# Editing a minibinder against the RuvC endonuclease

A surface that mixes hydrophobic side chains, exposed backbone and scattered charges poses a chemical problem: a binder must cover the nonpolar parts without stranding polar groups away from water. The target here was such a site on RuvC, a crossover junction endodeoxyribonuclease from Planctomycetota. All structures were modelled, so every effect on binding described below is a prediction rather than a measurement.

Target sequence: MRILGIDPGTRVCGYAVIEVNGPDARAVDYGVVRAGGDSLARRLQAVHDGLRTIIDRFGPGVAALEGAFFGKNALSALKIGEGRGVALLAAAEGGLEVIEYAPAEVKKAVTGNGRAQKGQVQQMVRVLLNLPEIPQPEDAADALAIALCHFHRLPR

Starting binder, 91 residues: MASRNRRIARAQLEIIDRMERLLDPDEYQLRYIVRKFRKPFYQFLDETENGSGSPEELRVLRELLLLLYETVRNAKRESRRERDDDDDDDD

The predicted pose of the binder on its target:
Amino acid sequence: MRILGIDPGTRVCGYAVIEVNGPDARAVDYGVVRAGGDSLARRLQAVHDGLRTIIDRFGPGVAALEGAFFGKNALSALKIGEGRGVALLAAAEGGLEVIEYAPAEVKKAVTGNGRAQKGQVQQMVRVLLNLPEIPQPEDAADALAIALCHFHRLPR
Amino acid sequence: MASRNRRIARAQLEIIDRMERLLDPDEYQLRYIVRKFRKPFYQFLDETENGSGSPEELRVLRELLLLLYETVRNAKRESRRERDDDDDDDD
Repeated sequence: MRILGIDPGTRVCGYAVIEVNGPDARAVDYGVVRAGGDSLARRLQAVHDGLRTIIDRFGPGVAALEGAFFGKNALSALKIGEGRGVALLAAAEGGLEVIEYAPAEVKKAVTGNGRAQKGQVQQMVRVLLNLPEIPQPEDAADALAIALCHFHRLPR
Repeated sequence: MASRNRRIARAQLEIIDRMERLLDPDEYQLRYIVRKFRKPFYQFLDETENGSGSPEELRVLRELLLLLYETVRNAKRESRRERDDDDDDDD
């Protein structure tokens, strides 16, 4: 069974596919969808199409998405929602169940600390997936952490 | 020097083994984490069987042990906090 982790964005969207084999998980592929262009609509289309390509290629059974953190800035909240909405649409079109995790849940699942620093999360991701180096770019490492969060929540 | 470095790595691995023995059987996340953290230590011992471990490699193992210790400690404290909160939240 494969889990797709998504770190949503309108310019850079992190993705990670991990494969669950019994009590273990391994990284299948990870990276980013980079959306160029001057218009928001074109960028959202690029993110959507990139995620659809990943879903079609790797065939995940479920998508894990980091839930929105809404600051007091309404513009930031709208942009977070736009990237998240596109990811939800792409997953739904692919027939995936989508599970959302709060940022603190992801950190806690990977490091045991809901307030962990980014560097600690990245080191844990590297060790837990037996990677030769900390995954790059940062958005891909975040997506791996999201996928690992869901992996740890699977029933035994 | 290689013999000393291997003895240090084995002592660190024993610490990891003791951490695992203190985990409850149903702490699946922590047991998985501990299992994955053993691999670099076994790899070091395998790769240095007939020769040299570097001080840099041993420093990396020490940093991994500290990271594992903090992870297990934080997860245990978080689990205890969640149980304590359940006792009085119905008021």

The binder met the target through its second and third helices. Each round edited the parent sequence, meaning the best design so far, and was compared with it. Residues belong to the binder unless assigned to the target.

## Round 1: p.Phe37Tyr + p.Glu82Asp

Phe37, in helix 2, lay against target Met124 and Val127, while Glu82, in helix 3, formed a salt bridge with target Lys108. The pair was predicted to be very harmful and was discarded. No reliable binding arrangement emerged. A hydroxyl may suit that nonpolar patch poorly, although the shorter acid could also have contributed.

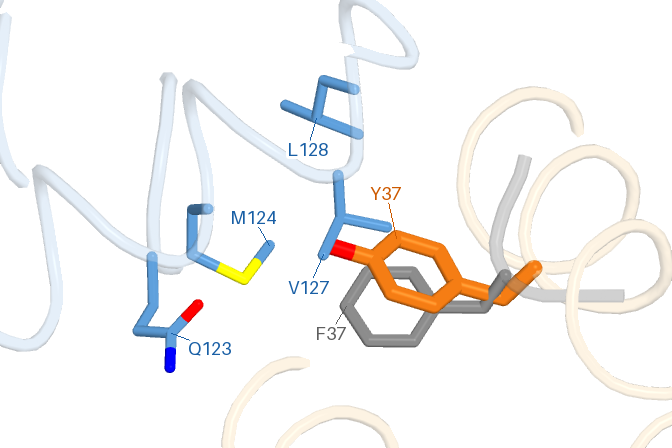
p.Phe37Tyr, overlaid on the parent complex, near target Gln123, Met124, Val127 and Leu128, with the old side chain gray, the new one orange and target residues blue. Only one of the repeated predictions is pictured each time, with dashes for its possible hydrogen bonds; some don't hold up in repeat predictions, and the text doesn't count them.

## Round 2: p.Ala75Phe

Ala75, in helix 3, touched target Gly112. The modelled interface improved greatly, and this variant became the parent sequence. Phe75 covered target Thr111 and Gly112, and Asn74 gained a hydrogen bond to the backbone of target Thr111. Glycine leaves the main chain accessible, so the ring probably covered surface that a methyl could not, outweighing losses that included the Glu82 salt bridge.

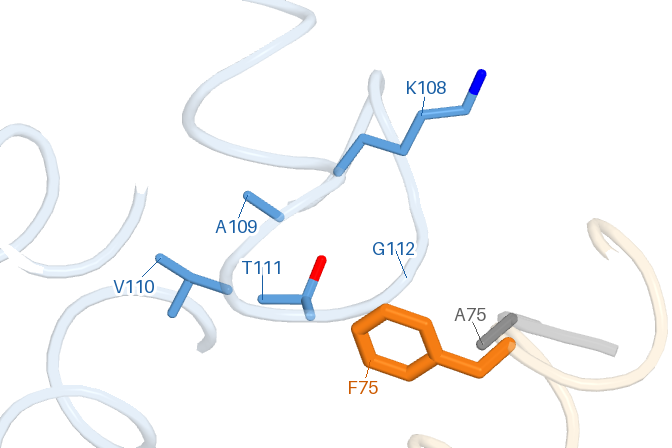
p.Ala75Phe beside target residues Lys108 through Gly112.

## Round 3: p.Ser3Gly + p.Lys39Leu

Ser3, in helix 1, had no persistent target contact; Lys39, in helix 2, rested on target Asn130. The modelled interface deteriorated, and the variant was dropped. Leu39 kept that contact, but the binder shifted, and Gln29 and Tyr32 lost hydrogen bonds to the backbone at target Ala109 and Leu128, respectively. Glycine may have loosened helix 1, though neither edit was isolated.

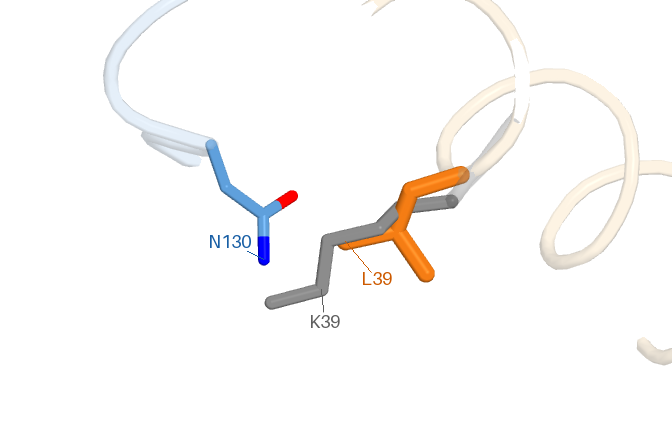
p.Lys39Leu beside target Asn130.

## Round 4: p.Lys36Tyr + p.Leu64Tyr

Lys36, in helix 2, paired with target Asp24 and lay across target Leu128. Leu64, in helix 3, grazed target Arg126 and Val127. These edits were predicted to be strongly harmful and were not kept. The complex could not be modelled with confidence. Losing the charge pair or crowding the interface with rings might explain this.

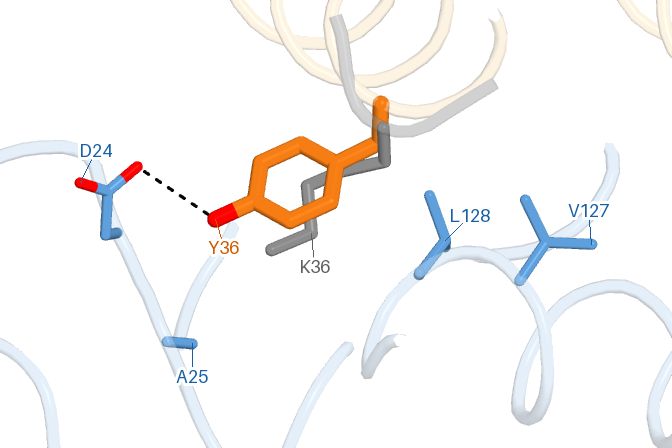
p.Lys36Tyr near target Asp24, Ala25, Val127 and Leu128.

## Round 5: p.Tyr32Phe + p.Ser52Asp

Tyr32, in helix 2, contacted target Asp24, Leu128, Phe151 and His152 and hydrogen-bonded to that leucine's backbone. Ser52 sat in a loop without steady target contact. Together the edits were predicted to be helpful, and both were carried forward. Phe32 retained the packing without the hydrogen bond, while Asp52 found no partner. The hydroxyl's bond may not have repaid its removal from water, but a loop effect remained possible.

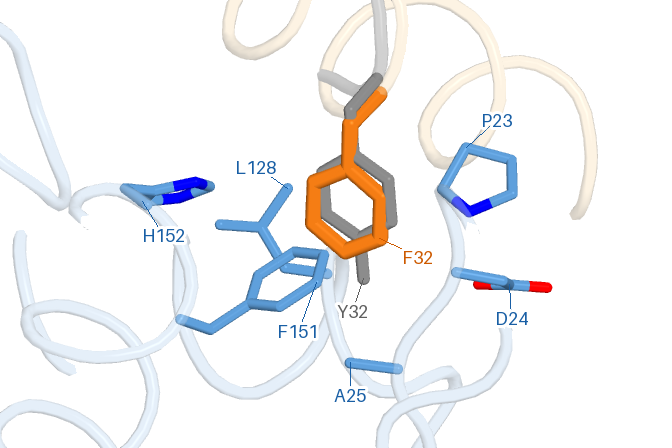
p.Tyr32Phe among target Asp24, Leu128, Phe151 and His152.

## Round 6: p.Thr71Val

Thr71, in helix 3, packed against target Thr111 and Met124. The edit was predicted to be harmless but brought no clear gain, so the parent sequence stayed. The similarly shaped valine kept these contacts, and Glu70 gained a hydrogen bond to target Gln120. Shape apparently mattered more here than the hydroxyl.

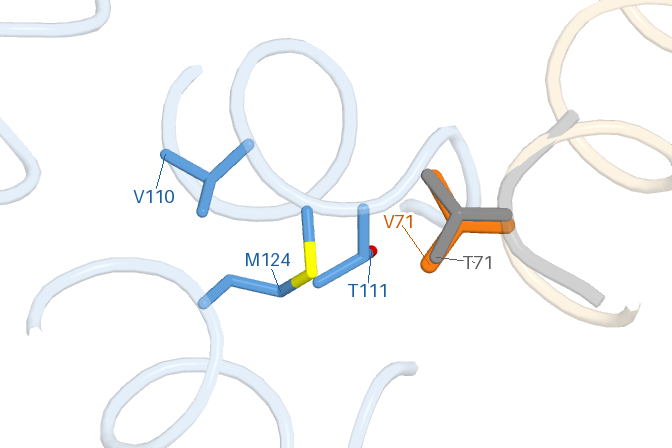
p.Thr71Val near target Val110, Thr111 and Met124.

## Round 7: p.Ile33Val

Ile33, in helix 2, leaned on target Leu128. The modelled interface was essentially unchanged, and isoleucine was retained. Valine still reached the same residue, suggesting that the extra carbon was dispensable. Asn74 lost its hydrogen bond to the target backbone at no evident cost.

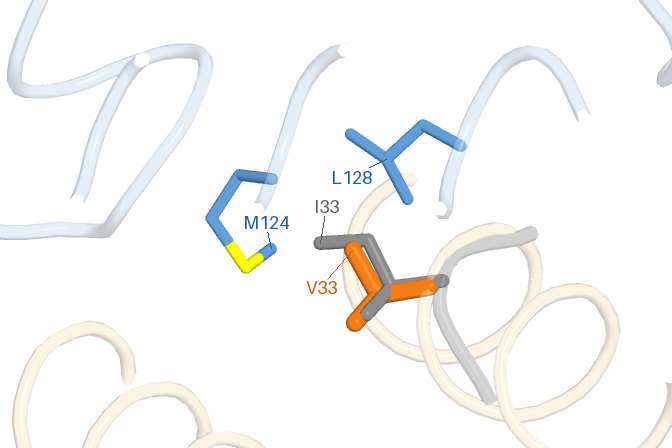
p.Ile33Val near target Met124 and Leu128.

## Round 8: p.Phe32Leu

Phe32 nestled among target Asp24, Leu128, Phe151 and His152. With leucine, the modelled interface deteriorated sharply, and the edit was rejected. Leu32 only brushed target Pro23, and Arg35 lost its hydrogen bond to that proline's backbone. Hydrophobicity alone seemed insufficient: the pocket probably needed a ring's reach and flat face.

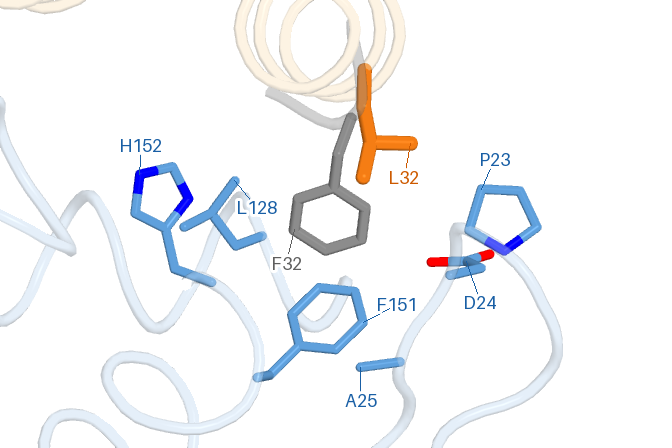
p.Phe32Leu near target Pro23, Asp24, Leu128, Phe151 and His152.

## Round 9: p.Lys36Ala + p.Phe37Tyr

Lys36 engaged target Asp24 and Leu128, while Phe37 covered target Met124 and Val127. The combination was predicted to be very harmful and was set aside. No dependable docking geometry remained. Alanine removed both charge and reach, and tyrosine again brought a hydroxyl to nonpolar surface; either could have been responsible.

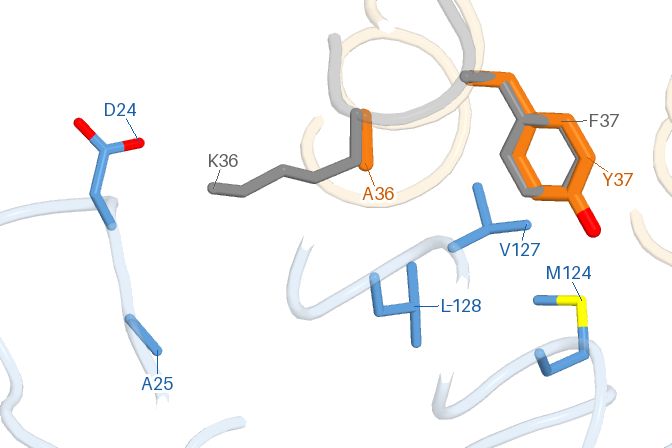
p.Lys36Ala + p.Phe37Tyr near target Asp24, Met124, Val127 and Leu128.

## Round 10: p.Phe75Asn + p.Glu78Leu

Phe75 lay over target Thr111 and Gly112, and Glu78, a turn further along helix 3, formed a salt bridge with target Lys108. The modelled interface deteriorated markedly, leaving the parent sequence in place. Both replacements made only glancing contact. Losing ring coverage and charge pairing together probably loosened this end of the helix.

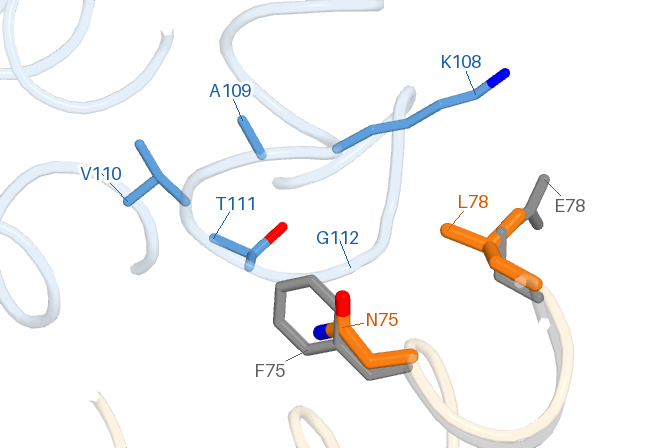
p.Phe75Asn + p.Glu78Leu beside target residues Lys108 through Gly112.

## Round 11: p.Gln29Lys + p.Phe75Ser

Gln29, in helix 2, hydrogen-bonded to the backbone of target Ala109 and touched target His152; Phe75 covered target Thr111 and Gly112. The pair was predicted to be severely harmful and was abandoned. Lys29 lost the hydrogen bond and approached target Arg153, Ser75 made no lasting contact, and the binder moved. Charge repulsion plausibly compounded the loss of the ring.

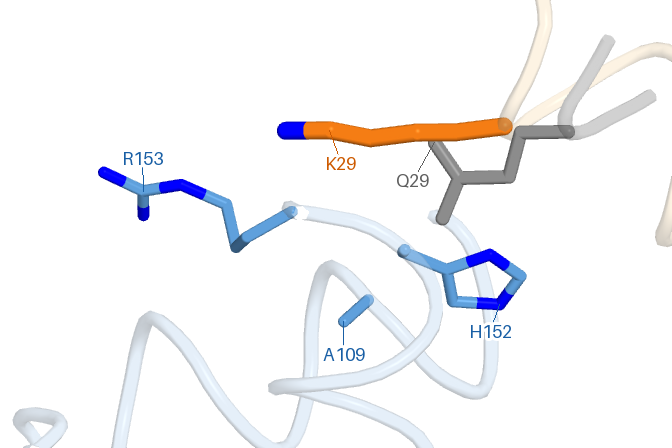
p.Gln29Lys near target Ala109, His152 and Arg153.

## Round 12: p.Glu82Thr

In this parent sequence, Glu82 only skimmed target Lys108. Threonine was predicted to be harmless, with no advantage, and was not adopted. It made no steady contact, and little seemed lost, perhaps because Glu78 already paired with that lysine.

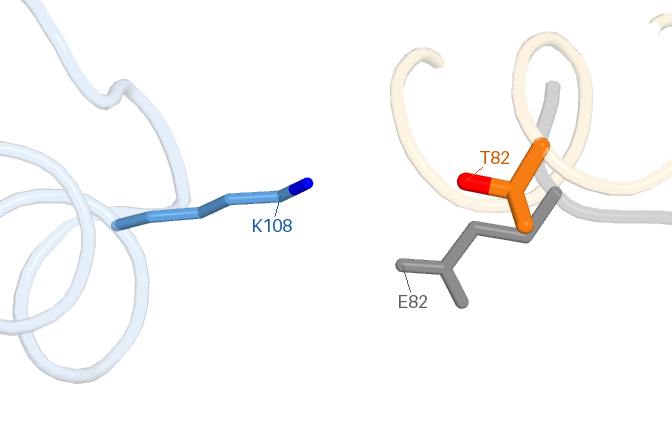
p.Glu82Thr near target Lys108.

## Round 13: p.Ile33Leu + p.Leu67Phe

Ile33 contacted target Leu128, and Leu67, in helix 3, sat against target Gln123 and Met124. The modelled interface deteriorated substantially, and neither edit was kept. Phe67 retained its partners, Leu33 additionally reached target Met124, and Asn74 lost its backbone hydrogen bond. These contacts did not readily explain so large a decline.

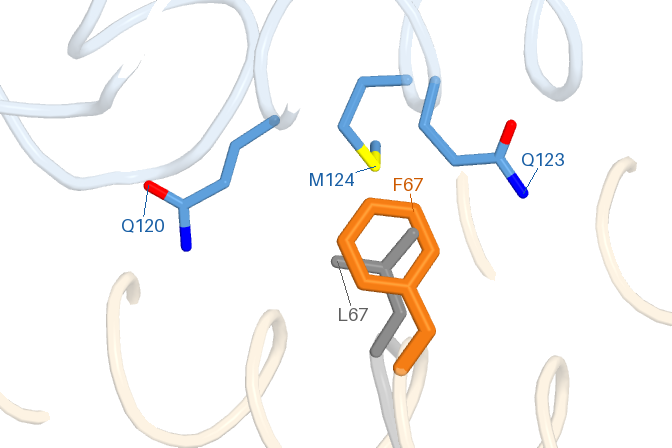
p.Leu67Phe near target Gln120, Gln123 and Met124.

## Round 14: p.Lys39Leu + p.Val60Asp

Lys39 rested on target Asn130, whereas Val60, in helix 3, had no regular target contact. The modelled interface improved, giving a new parent sequence. Leu39 stayed on target Asn130, Asp60 had no steady partner, and Leu64 now packed against target Gln123. The cause was unclear: Leu39 had also appeared in the poorer round 3 variant, so the accompanying edits probably mattered.

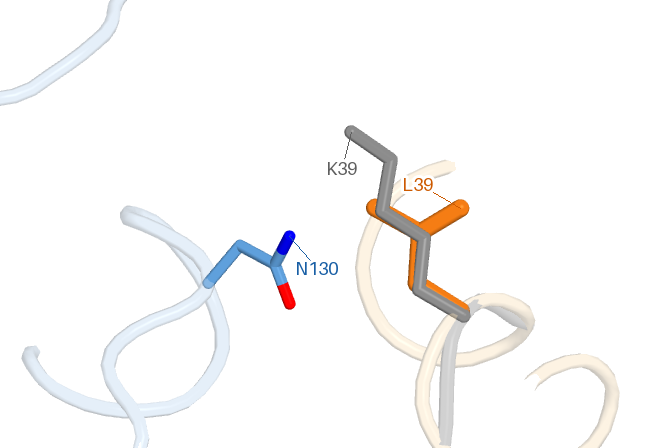
p.Lys39Leu next to target Asn130.

## Round 15: p.Asp86Pro

Asp86, near the end of helix 3, made no sustained target contact. The edit was predicted to be harmless, without benefit, and was left out. Pro86 was equally unengaged, although Leu64 lost contact with target Gln123. Proline disrupts helices, but this one probably lay too near the terminus to matter.

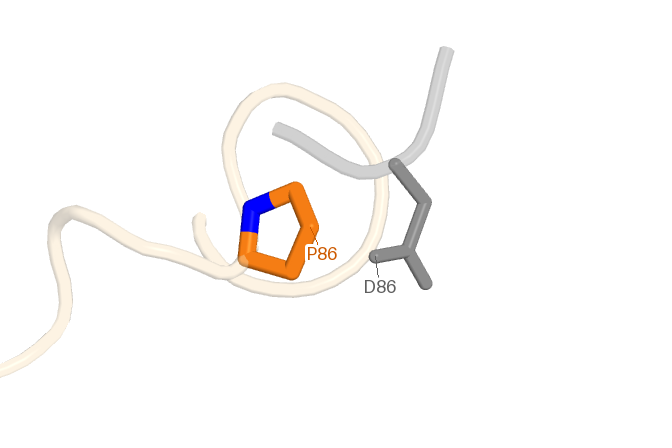
p.Asp86Pro, with the parent binder overlaid on the variant complex and no target residue close enough to draw.

## Round 16: p.Tyr28His + p.Phe32Tyr

Tyr28, in helix 2, lay against target Arg156, and Phe32 filled the pocket by target Leu128, Phe151 and His152. The edits were predicted to be harmful and were not retained. His28 kept its contact. Tyr32 regained its backbone hydrogen bond but left target Asp24, and Arg35 lost its bond to target Pro23. This fitted a preference for Phe32, although His28 might also have contributed.

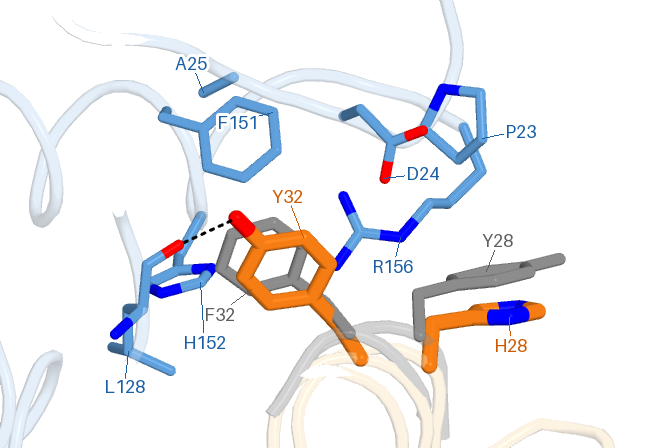
p.Tyr28His + p.Phe32Tyr near target Pro23, Asp24, Leu128, Phe151, His152 and Arg156.

## Round 17: p.Tyr28Arg + p.Phe37Trp

Tyr28 touched target Arg156, and Phe37 covered target Met124 and Val127. The modelled interface deteriorated, so the parent sequence stood. Arg28 remained against the target arginine, while Trp37 extended to target Leu128. Adjacent positive charges or the bulkier ring may have offset the added packing.

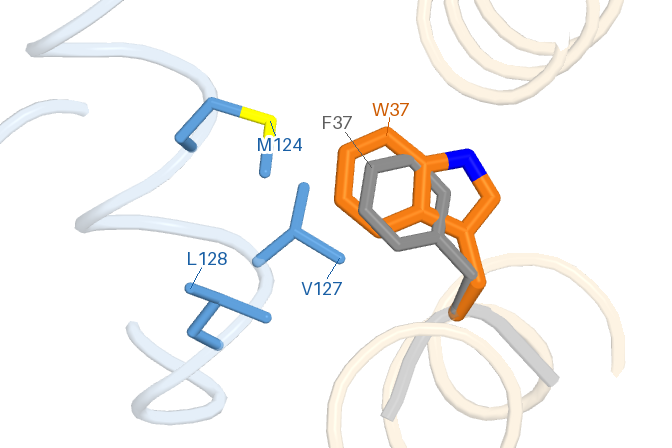
p.Phe37Trp near target Met124, Val127 and Leu128.

## Round 18: p.Lys36Arg + p.Leu67Arg

Lys36 paired with target Asp24 and crossed target Leu128; Leu67 contacted target Gln123 and Met124. The pair was predicted to be highly harmful and was discarded. Arg36 traded the salt bridge for hydrogen bonds to the backbone of target Ala25 and Leu128. Arg67 hydrogen-bonded to target Gln123 but placed a charged side chain against target Met124. The new bonds probably could not repay those costs.

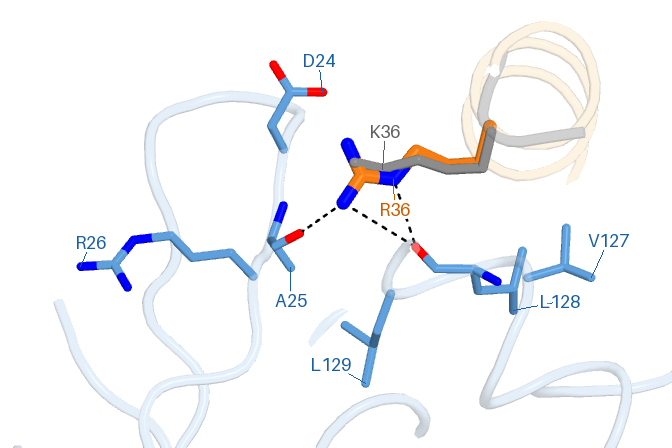
p.Lys36Arg near target Asp24, Ala25, Val127 and Leu128.

## The final design and the preferences of the site

The best design came from round 14 and carried p.Tyr32Phe + p.Lys39Leu + p.Ser52Asp + p.Val60Asp + p.Ala75Phe. Its confidently modelled interface was predicted to be far better than the starting one.

Final sequence: MASRNRRIARAQLEIIDRMERLLDPDEYQLRFIVRKFRLPFYQFLDETENGDGSPEELRDLRELLLLLYETVRNFKRESRRERDDDDDDDD

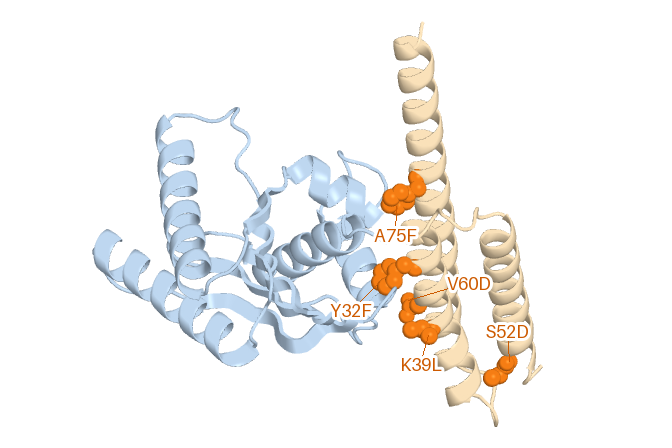
The final complex, with the target pale blue, the binder pale orange and side chains differing from the start as orange spheres.

The predictions most clearly favored aromatic rings at binder position 75, over target Val110 to Gly112, and position 32, against target Leu128, Phe151 and His152. Single edits supported phenylalanine at both. Between them, Ile33, Phe37, Leu67 and Thr71 covered the nonpolar patch around target Met124 and Leu128, with valine tolerated at 33 or 71.

Paired edits suggested, less firmly, keeping Lys36 opposite target Asp24, Glu78 opposite target Lys108, neutral Gln29 at the backbone of target Ala109, and Tyr28 on target Arg156. Positions 82 and 86 appeared permissive.

The models argued against shrinking either key ring and, more tentatively, against bringing positive charge near the target's arginines or adding bulk or polar groups at 37 and 67. They favored well-fitted nonpolar packing with matched charges around it over additional hydrogen bonds alone.